# Mutating a nanobody against an AIDA repeat-containing protein

A phenylalanine on a surface loop stood out at the binding site on this target, an AIDA repeat-containing protein from Escherichia coli. Around its ring lay threonines, histidines, a tyrosine and several acidic side chains. The binder was a 113-residue nanobody, numbered here sequentially rather than by an antibody scheme.

Target sequence: GGASRVEGGSANGILIDGGSQIVKVQGHADGTTINKSGSQDVVQGSLATNTTINGGRQYVEQSTVETTTIKNGGEQRVYESRALDTTIEGGTQSLNSKSTAKNTHIFSGGTQIVDNTSTSDVIEVYSGGVLDVSGGTATNVTQHDGAILKTNTNGTTVSGTNSEGAFSIHNHVADNVLLENGGHLDINAYGSANKTIIKDKGTMS

Starting nanobody: QVQLQESGGGLVQAGGSLRLSCAASGNIYSIYIMGWYRQAPGKEREFVAAITRSGATGYADSVKGRFTISRDNAKNTVYLQMNSLKPEDTAVYYCASSGRRYWGQGTQVTVSS

The two are predicted to dock like this:
């Protein structure tokens, strides 16, 4: 349960094994590993690079994170921030408060959640990986066979490709969306869906 | 600083096999995810396969069942075993790390009918 603070300086190669770290005021953390029960806050214009979230939690506010691996149920919570080059193979990245993400790879057990104010670009969703976009924006999405898309027609913008070609959600209209493995499309009162493909365990309501 | 060097490309008849290799140098974070992309003449670069250092894999639908990605972490080398090759697999194949951030120079694979 130790605690560390990086204020305007840098920390390299830190292992957070049940304790906490705060990186603030344009601080920089590189090579941090966050184990279960550990936490790291990256705030006030700070930067975290080369982070492994191994069952722990990273909170990001008004900052940038680059080259993050999220595994073993780890969690990255992103607020008013940028997340670049993220690998999610077991755990969750949540984009909130006008956050942006680019170049995200989502494997089985991983989830990216894009809230209604946030944008994610260039997303590879592999079999068993989850992309959840409800009211937000996701562009250049590649939905591989077996990938799980959870989305709606209520303010959501999505564009990408699936096994049947280009698909989109725009202006309350979903076109060519493919749902399987627990994927789901909610159609709001003014929404419509065209050419939806519902495979095993996909649903639409 | 990531350096990626592909090898193993060449000319092969349809139905044949090739094995591509990519030797990487870089820190363990920047090469945690490595993969293969390809670009055929007149087309955009497209994803082929990816593998993480822990062994999680992903494949493009067009190659699933025919291509196998693997890696040797001690040598920082990723491999692409390509079986049952088709003329439409003809492309320059690129090794990449950190998803799409770092790229090799590419190796040509040509599959004749």
């Amino acid at each position: 349960g130790g605690a560390s603070r990086v204020e305007g300086g840098s920390a390299n190669g830190i292992l957070i094994d049940g304790g906490s770290q705060i990186v603030k005021v344009q601080g920089h953390a590189d090579g941090t590993t966050i184990n279960k029960s550990g936490s790291q806050d990256v705030v006030q214009g700070s930067l975290a690079t080369n982070t492994t979230i191994n069952g722990g939690r990273q909170y990001v506010e008004q900052s940038t994170v680059e080259t993050t691996t999220i595994k073993n149920g780890g969690e990255q919570r992103v607020y008013e921030s940028r997340a670049l080059d993220t690998t999610i193979e077991g755990g969750t990245q949540s984009l909130n408060s006008k956050s942006t993400a680019k170049n995200t790879h989502i494997f089985s057990g991983g989830t990216q959640i894009v809230d209604n104010t946030s944008t994610s670009d260039v997303i590879e969703v592999y079999s068993g990986g989850v992309l959840d976009v409800s009211g937000g924006t996701a562009t250049n999405v590649t939905q591989h066979d077996g990938a799980i898309l959870k989305t709606n027609t209520n303010g959501t913008t999505v564009s990408g490709t699936n096994s049947e070609g280009a698909f989109s959600i725009h202006n309350h209209v979903a076109d060519n969306v493919l749902l399987e493995n627990g994927g789901h499309l909610d159609i709001n009162a003014y929404g419509s869906a065209n050419k939806t493909i519902i495979k095993d365990k996909g649903t639409m309501s | 600083q990531v350096q990626l060097q592909e090898s193993g490309g060449g000319l092969v008849q349809a139905g044949g096999s090739l094995r591509l290799s990519c030797a990487a140098s870089g820190n363990i974070y920047s090469i945690y995810i490595m993969g293969w992309y390809r670009q055929a003449p007149g087309k955009e670069r497209e994803f082929v396969a990816a593998i993480t250092r822990s062994g999680a894999t992903g494949y493009a639908d067009s190659v699933k069942g025919r291509f196998t990605i693997s890696r040797d972490n001690a040598k920082n080398t990723v491999y692409l075993q390509m079986n049952s090759l088709k003329p439409e697999d003809t492309a320059v194949y690129y090794c990449a790390s950190s998803g799409r951030r770092y790229w090799g120079q590419g190796t040509q694979v040509t599959v004749s009918s």

Nothing was measured: the structures and all effects on binding came from a structure prediction model and are, at best, plausible estimates.

At the start, the nanobody's CDR1 and CDR2 loops lay against the target's Thr87, Glu89, His105 and Phe107, while CDR3 formed salt bridges with target Asp85 and Glu124. The framework also took part, with Phe47 against target Tyr126 and His144, and Asp61 and Lys64 at target Asp145. Every mutation was made in the nanobody, and each variant was built on and compared with the best design so far, called the template.

## Y29L

Tyr29 in CDR1 rested on the target's Gly31 and Asn50. With leucine in its place, predicted affinity decreased. Leu29 found no stable contact and the pose shifted: nanobody Ala50 reached target Phe107 and Tyr126, but Tyr32 lost its hold on target Thr69 and Glu89. The cost may have come from this rearrangement as much as from the missing ring.

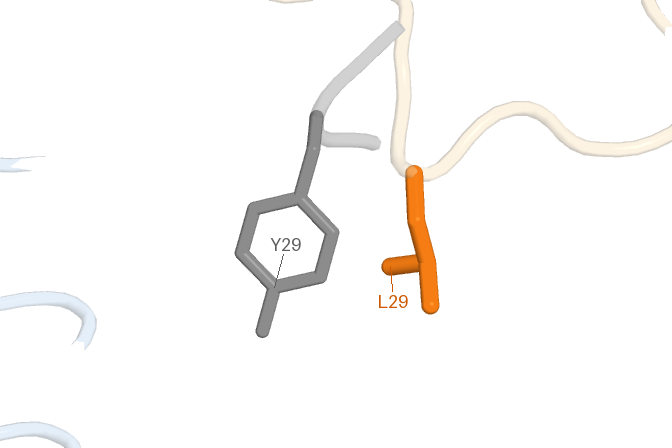
Y29L, with the old binder laid onto the new pose and no target residue near enough to draw; close-ups show old side chains in gray, new ones in orange and target residues in blue. Dashes in these pictures mark polar contacts in a single prediction; the discussion ignores those that don't recur across predictions.

## A56E, G58W, G99Y and R100H

In CDR2, Ala56 packed against target Phe107, and Gly58 grazed Phe107 and Tyr126. In CDR3, Gly99 brushed target Asn103 and His105, while Arg100 lay on Val122 and paired with Glu124. The predicted effect was strongly negative, and no reliable pose emerged. Large rings replacing glycines could have crowded the interface, and histidine is a poor salt-bridge partner, but the causes could not be separated.

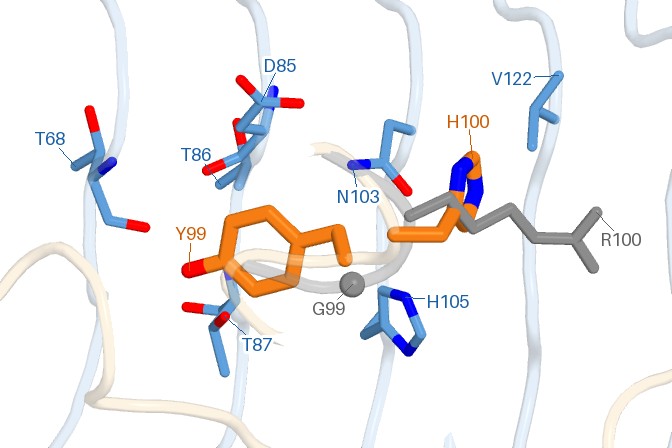
G99Y and R100H near target Asn103, His105 and Val122, with the variant laid onto the template's pose.

## A56E

Here only Ala56, the methyl group against target Phe107, was replaced. Predicted affinity decreased. Glu56 touched both Phe107 and Glu89 of the target, so its extra reach brought no benefit. The longer side chain may have fitted poorly, and setting one carboxylate beside another could have added to the cost.

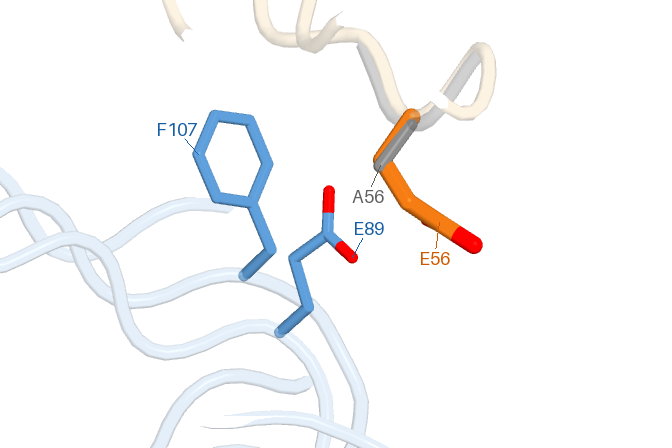
A56E beside target Glu89 and Phe107.

## Y32N

Tyr32 in CDR1 lay across target Thr69, Thr87 and Glu89 and hydrogen-bonded to Glu89. The predicted effect of asparagine was positive, and this variant became the template.

Asn32 made a hydrogen bond to target Thr87. Elsewhere, Tyr29 traded target Gly31 for Thr67, Ile33 gained Thr87 and Ala50 gained Tyr126, while Lys64 lost its salt bridge to Asp145 and Asp61 its bond to that residue's backbone. A short amide probably suited the threonine-rich surface and let neighboring residues settle against it.

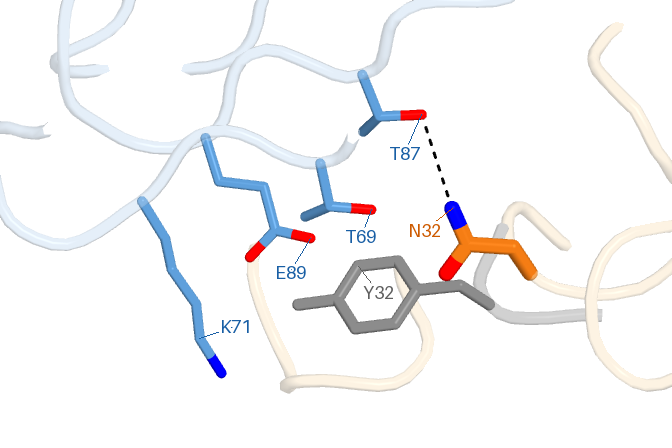
Y32N among target Thr69, Lys71, Thr87 and Glu89.

## A50N, T52L, R100L and R101H

In CDR2, Ala50 sat against target Phe107 and Tyr126, and Thr52 packed on Phe107 and Glu89, hydrogen-bonding to the latter. Arg100 now bonded to target Thr142 as well as Glu124, and Arg101 paired with Asp85. Predicted affinity decreased sharply, and the model could not place the nanobody with confidence. Removing a hydroxyl and two positive charges from an acidic site was a plausible cause, though no single mutation could be blamed.

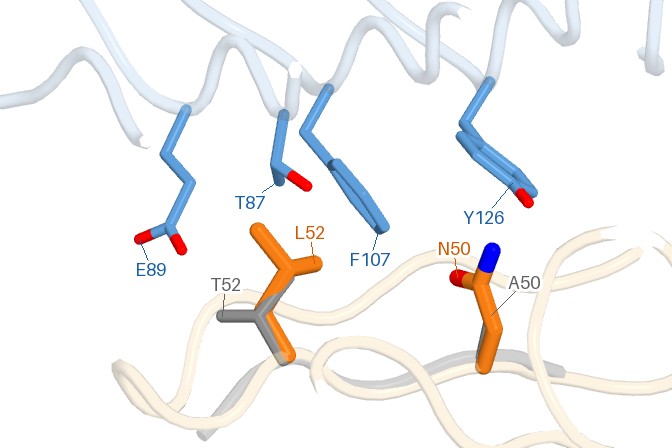
T52L and A50N near target Glu89, Phe107 and Tyr126, with the variant laid onto the template's pose.

## I33V

Ile33 in CDR1 packed against the target's Thr87, His105 and Phe107. Shortening it to valine left predicted affinity about the same, and the template was kept. Val33 reached all three partners, so a smaller branched hydrocarbon apparently sufficed. Tyr29 lost its contacts with target Asn50 and Thr67 at no evident cost.

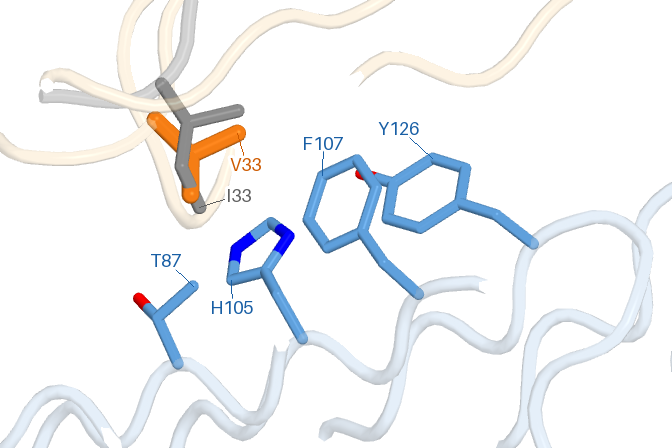
I33V facing target Thr87, His105 and Phe107.

## Y29I, G58E, Y59S and R101G

Tyr29 touched target Asn50 and Thr67, Gly58 skimmed Phe107 and Tyr126, Tyr59 in CDR2 had no stable partner, and Arg101 paired with Asp85. Together, the replacements had a large negative predicted effect.

Glu58 pressed against the two aromatic rings, and the other new residues made no lasting contact. Ala56 lost target Phe107 and Ile33 lost Thr87, although Asn32 and Thr52 gained contacts. A charge forced against the rings may have been costly, but it was not tested alone.

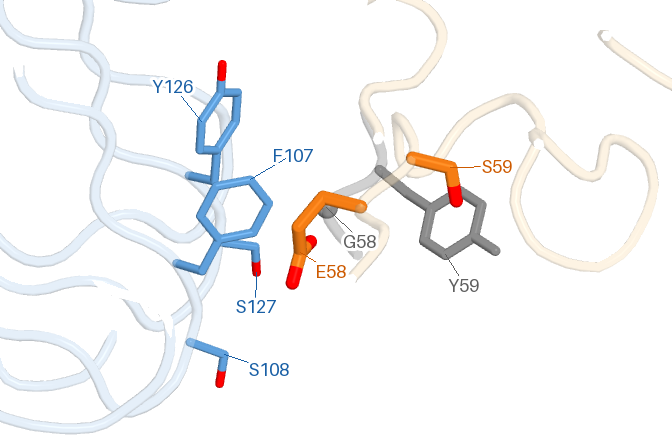
G58E and Y59S near target Phe107, Tyr126 and Ser127.

## Y29W, S98K, G99Q and R101Y

Tyr29, on target Asn50 and Thr67, and Arg101, on Asp85, were changed along with CDR3's Ser98 and Gly99, which just brushed His105. Predicted affinity decreased. Of the new side chains only Gln99 reached the target, grazing Asn103 and His105. Ile33 lost target Thr87 and Arg100 lost its bond to Thr142, suggesting that the added bulk disturbed existing contacts without replacing them.

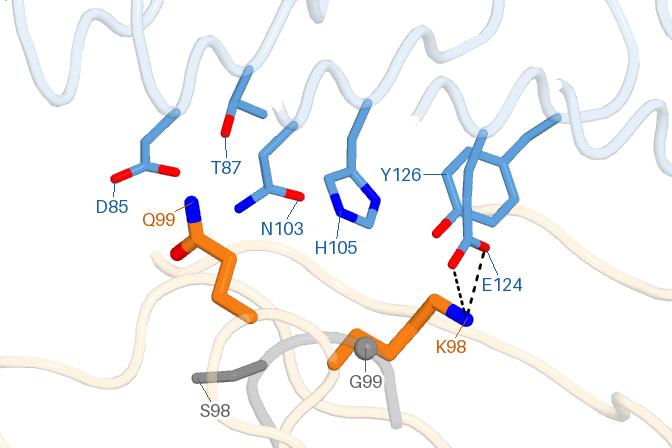
G99Q and S98K near target Asn103 and His105, with the old binder laid onto the new pose.

## Y29N, S54A, A56G and G99A

Ser54 in CDR2 hydrogen-bonded to target Glu89, and Ala56 now packed on both Glu89 and Phe107. Tyr29 lay on target Asn50 and Thr67, and Gly99 at the edge of His105. The predicted effect was strongly negative, with no dependable pose to inspect. Trimming two CDR2 side chains at once may have loosened that loop, but the other mutations could equally have contributed.

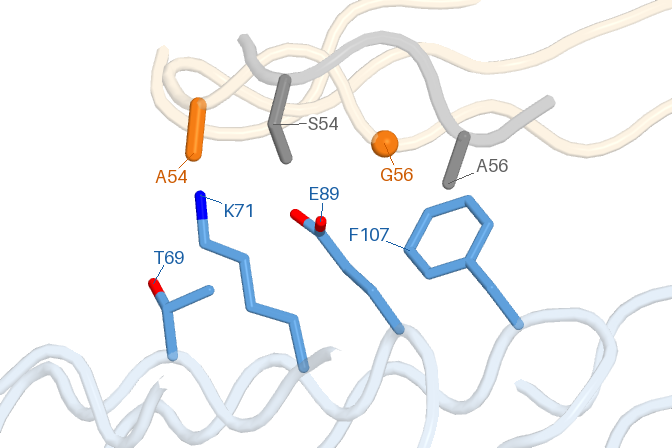
A56G and S54A near target Lys71, Glu89 and Phe107.

## I33T

Threonine replaced Ile33, which lay against target Thr87, His105 and Phe107. A large decrease in predicted affinity followed. Thr33 kept His105 and Phe107 but not Thr87; Asn32 gained contacts with target Thr69 and Thr87, and Tyr29 lost Thr67.

Valine is nearly the same shape as threonine and had been tolerated, which pointed to polarity as the problem. A hydroxyl held against these rings probably gave up water without gaining a good hydrogen bond.

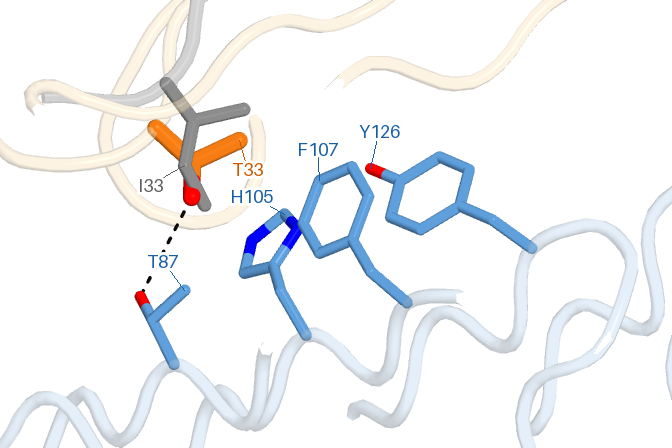
I33T facing target Thr87, His105 and Phe107.

## Y29T, A50G, R100Q and R101D

These mutations replaced Tyr29 on target Asn50 and Thr67, Ala50 on Phe107 and Tyr126, Arg100 on Glu124 and Thr142, and Arg101 on Asp85. Predicted affinity decreased steeply, and the pose became uncertain. CDR3 had exchanged two positive charges for a negative one opposite acidic residues, a likely penalty that could not be distinguished from the other changes.

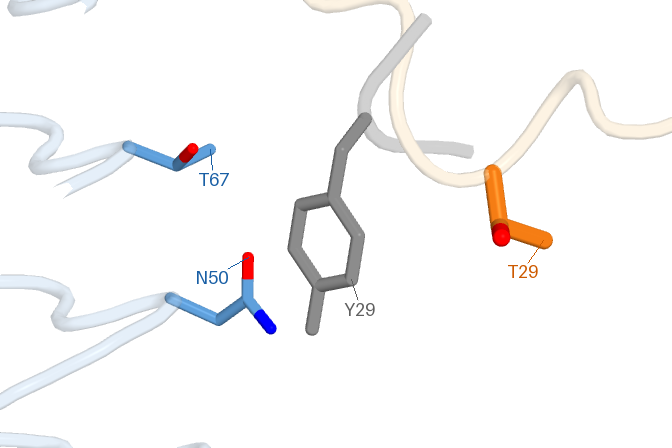
Y29T near target Asn50 and Thr67, with the variant laid onto the template's pose.

## R101S

This variant changed only Arg101, the salt-bridge partner of target Asp85. The predicted effect was roughly neutral, so the template stayed. Ser101 made no stable contact. The bridge apparently contributed little, as is common for ion pairs exposed to water, and its loss alone was unlikely to explain the earlier decreases.

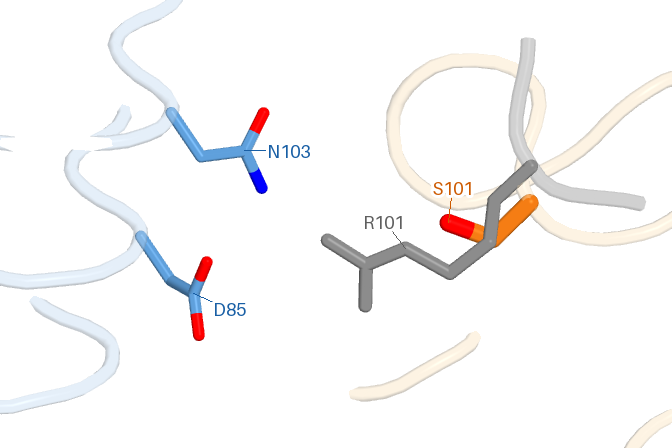
R101S near target Asp85 and Asn103.

## S54G

Glycine removed the hydroxyl of Ser54, which hydrogen-bonded to target Glu89. Predicted affinity was essentially unchanged, and the mutation was not carried forward. Gly54 only grazed Glu89. The bond seemed dispensable, perhaps because nanobody Thr52 offered the same carboxylate another donor.

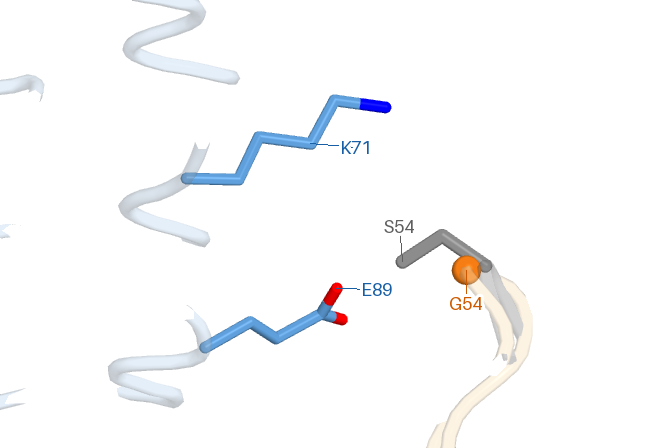
S54G near target Lys71 and Glu89.

## A56I

Isoleucine took the place of Ala56, against target Glu89 and Phe107. The predicted effect was negative. Ile56 touched the same two residues, so the contacts did not explain the decrease. Since both an acidic and a nonpolar replacement had lowered predicted affinity, limited room was the simplest inference.

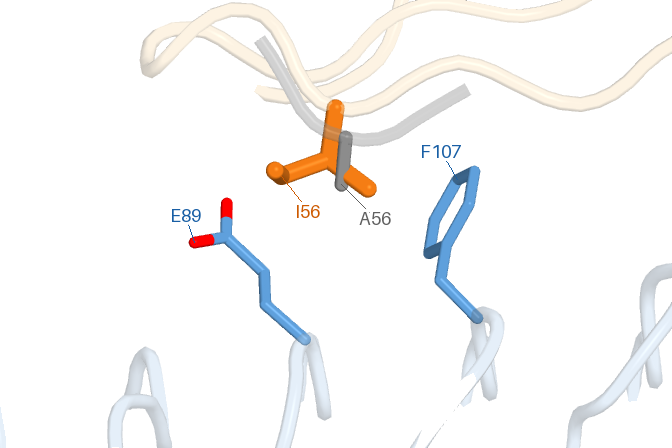
A56I beside target Glu89 and Phe107.

## I33V, S54R, T57I and Y59W

Ile33 packed on target Thr87, His105 and Phe107, and Ser54 bonded to Glu89. Further along CDR2, Thr57 brushed Phe107 and Tyr59 had no stable contact. This combination produced a large decrease in predicted affinity.

Val33 kept its partners, Ile57 and Trp59 only grazed target Phe107 and Asp145 respectively, and Asn32 lost its bond to Thr87. Arg54 lay against target Lys71, putting two positive charges together. Repulsion was a reasonable suspect, though unproven.

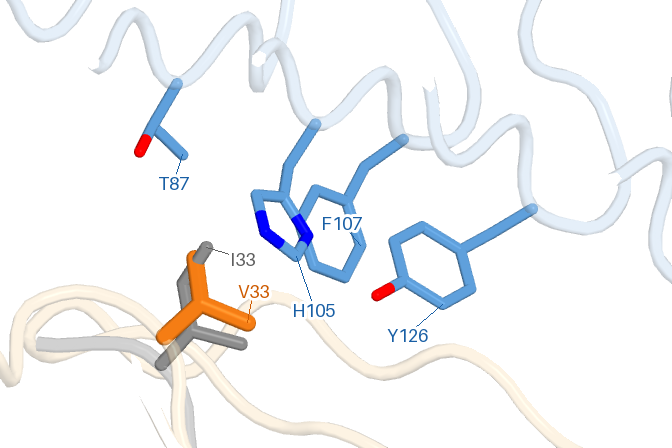
I33V, one of this variant's mutations, near target Thr87, His105 and Phe107.

## T52R

Thr52 hydrogen-bonded to target Glu89 and packed against it and Phe107. With arginine there, the predicted effect was strongly negative, and no credible pose remained. Arginine can pair with glutamate, but it was probably too long for the space a threonine had filled.

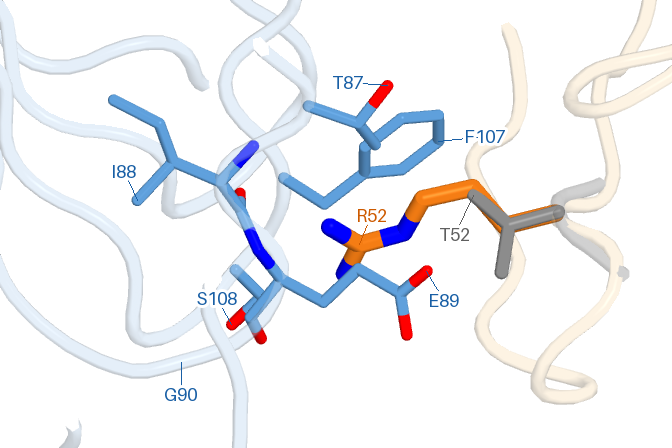
T52R near target Thr87, Glu89 and Phe107, with the variant laid onto the template's pose.

## Y29S, I31L, I33V and T52S

In CDR1, Tyr29 touched target Asn50 and Thr67, Ile31 had no stable partner, and Ile33 lay on Thr87, His105 and Phe107. Thr52 held target Glu89 and Phe107. Predicted affinity increased, and this variant became the template.

Ser52 kept the Glu89 hydrogen bond and the Phe107 contact, Val33 kept His105 and Phe107, Ser29 skimmed Thr67, and Leu31 made no lasting contact. Smaller side chains may have eased the fit, but the contacts did not explain the gain. Only I33V had been tested alone, with a neutral result.

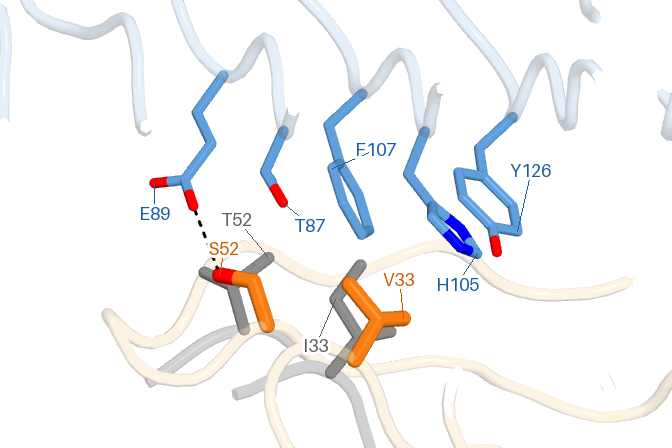
I33V and T52S near target Glu89, His105 and Phe107.

## The resulting design

That last variant was the best overall, carrying Y29S, I31L, Y32N, I33V and T52S. Its predicted affinity was far higher than the starting nanobody's, and its interface was modelled with confidence.

Final nanobody: QVQLQESGGGLVQAGGSLRLSCAASGNISSLNVMGWYRQAPGKEREFVAAISRSGATGYADSVKGRFTISRDNAKNTVYLQMNSLKPEDTAVYYCASSGRRYWGQGTQVTVSS

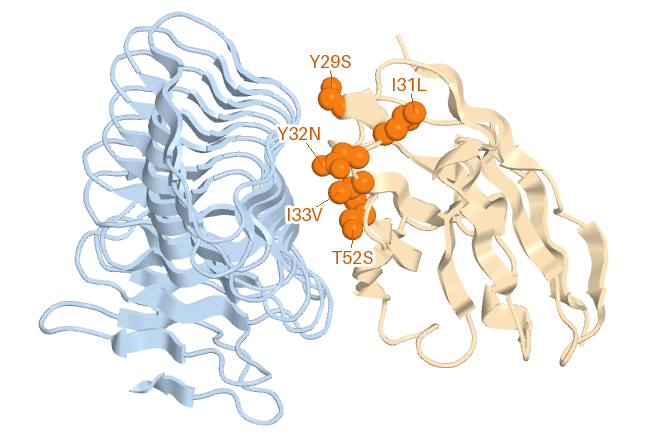
The final complex, with the target pale blue, the binder pale orange and side chains that differ from the start as orange spheres.

## What this target wants from a binder

The predictions favored compact side chains around the target's Phe107 and Glu89. Nanobody position 33 needed a nonpolar residue, valine or isoleucine, against His105 and Phe107. Position 52 suited serine or threonine, with a hydroxyl for Glu89, and position 56 did best as alanine. At position 32, asparagine bonded to target Thr87 was preferred over tyrosine.

The rest of the interface rested on Phe47 against target Tyr126 and His144, Ala50 against Tyr126, Arg100 at Glu124 and Thr142, and Asp61, whose backbone bonded to Asp145 despite their like charges. None was mutated alone, so keeping them was prudent rather than demonstrably necessary. The Ser54 hydrogen bond and the Arg101 salt bridge were each dispensable, and position 29 did not need a ring in the final design.

The predictions argued against a polar side chain at 33 and bulk at 52 or 56. On weaker evidence from combined mutations, they also disfavored large residues at 58, a positive charge beside target Lys71, and removing both CDR3 arginines.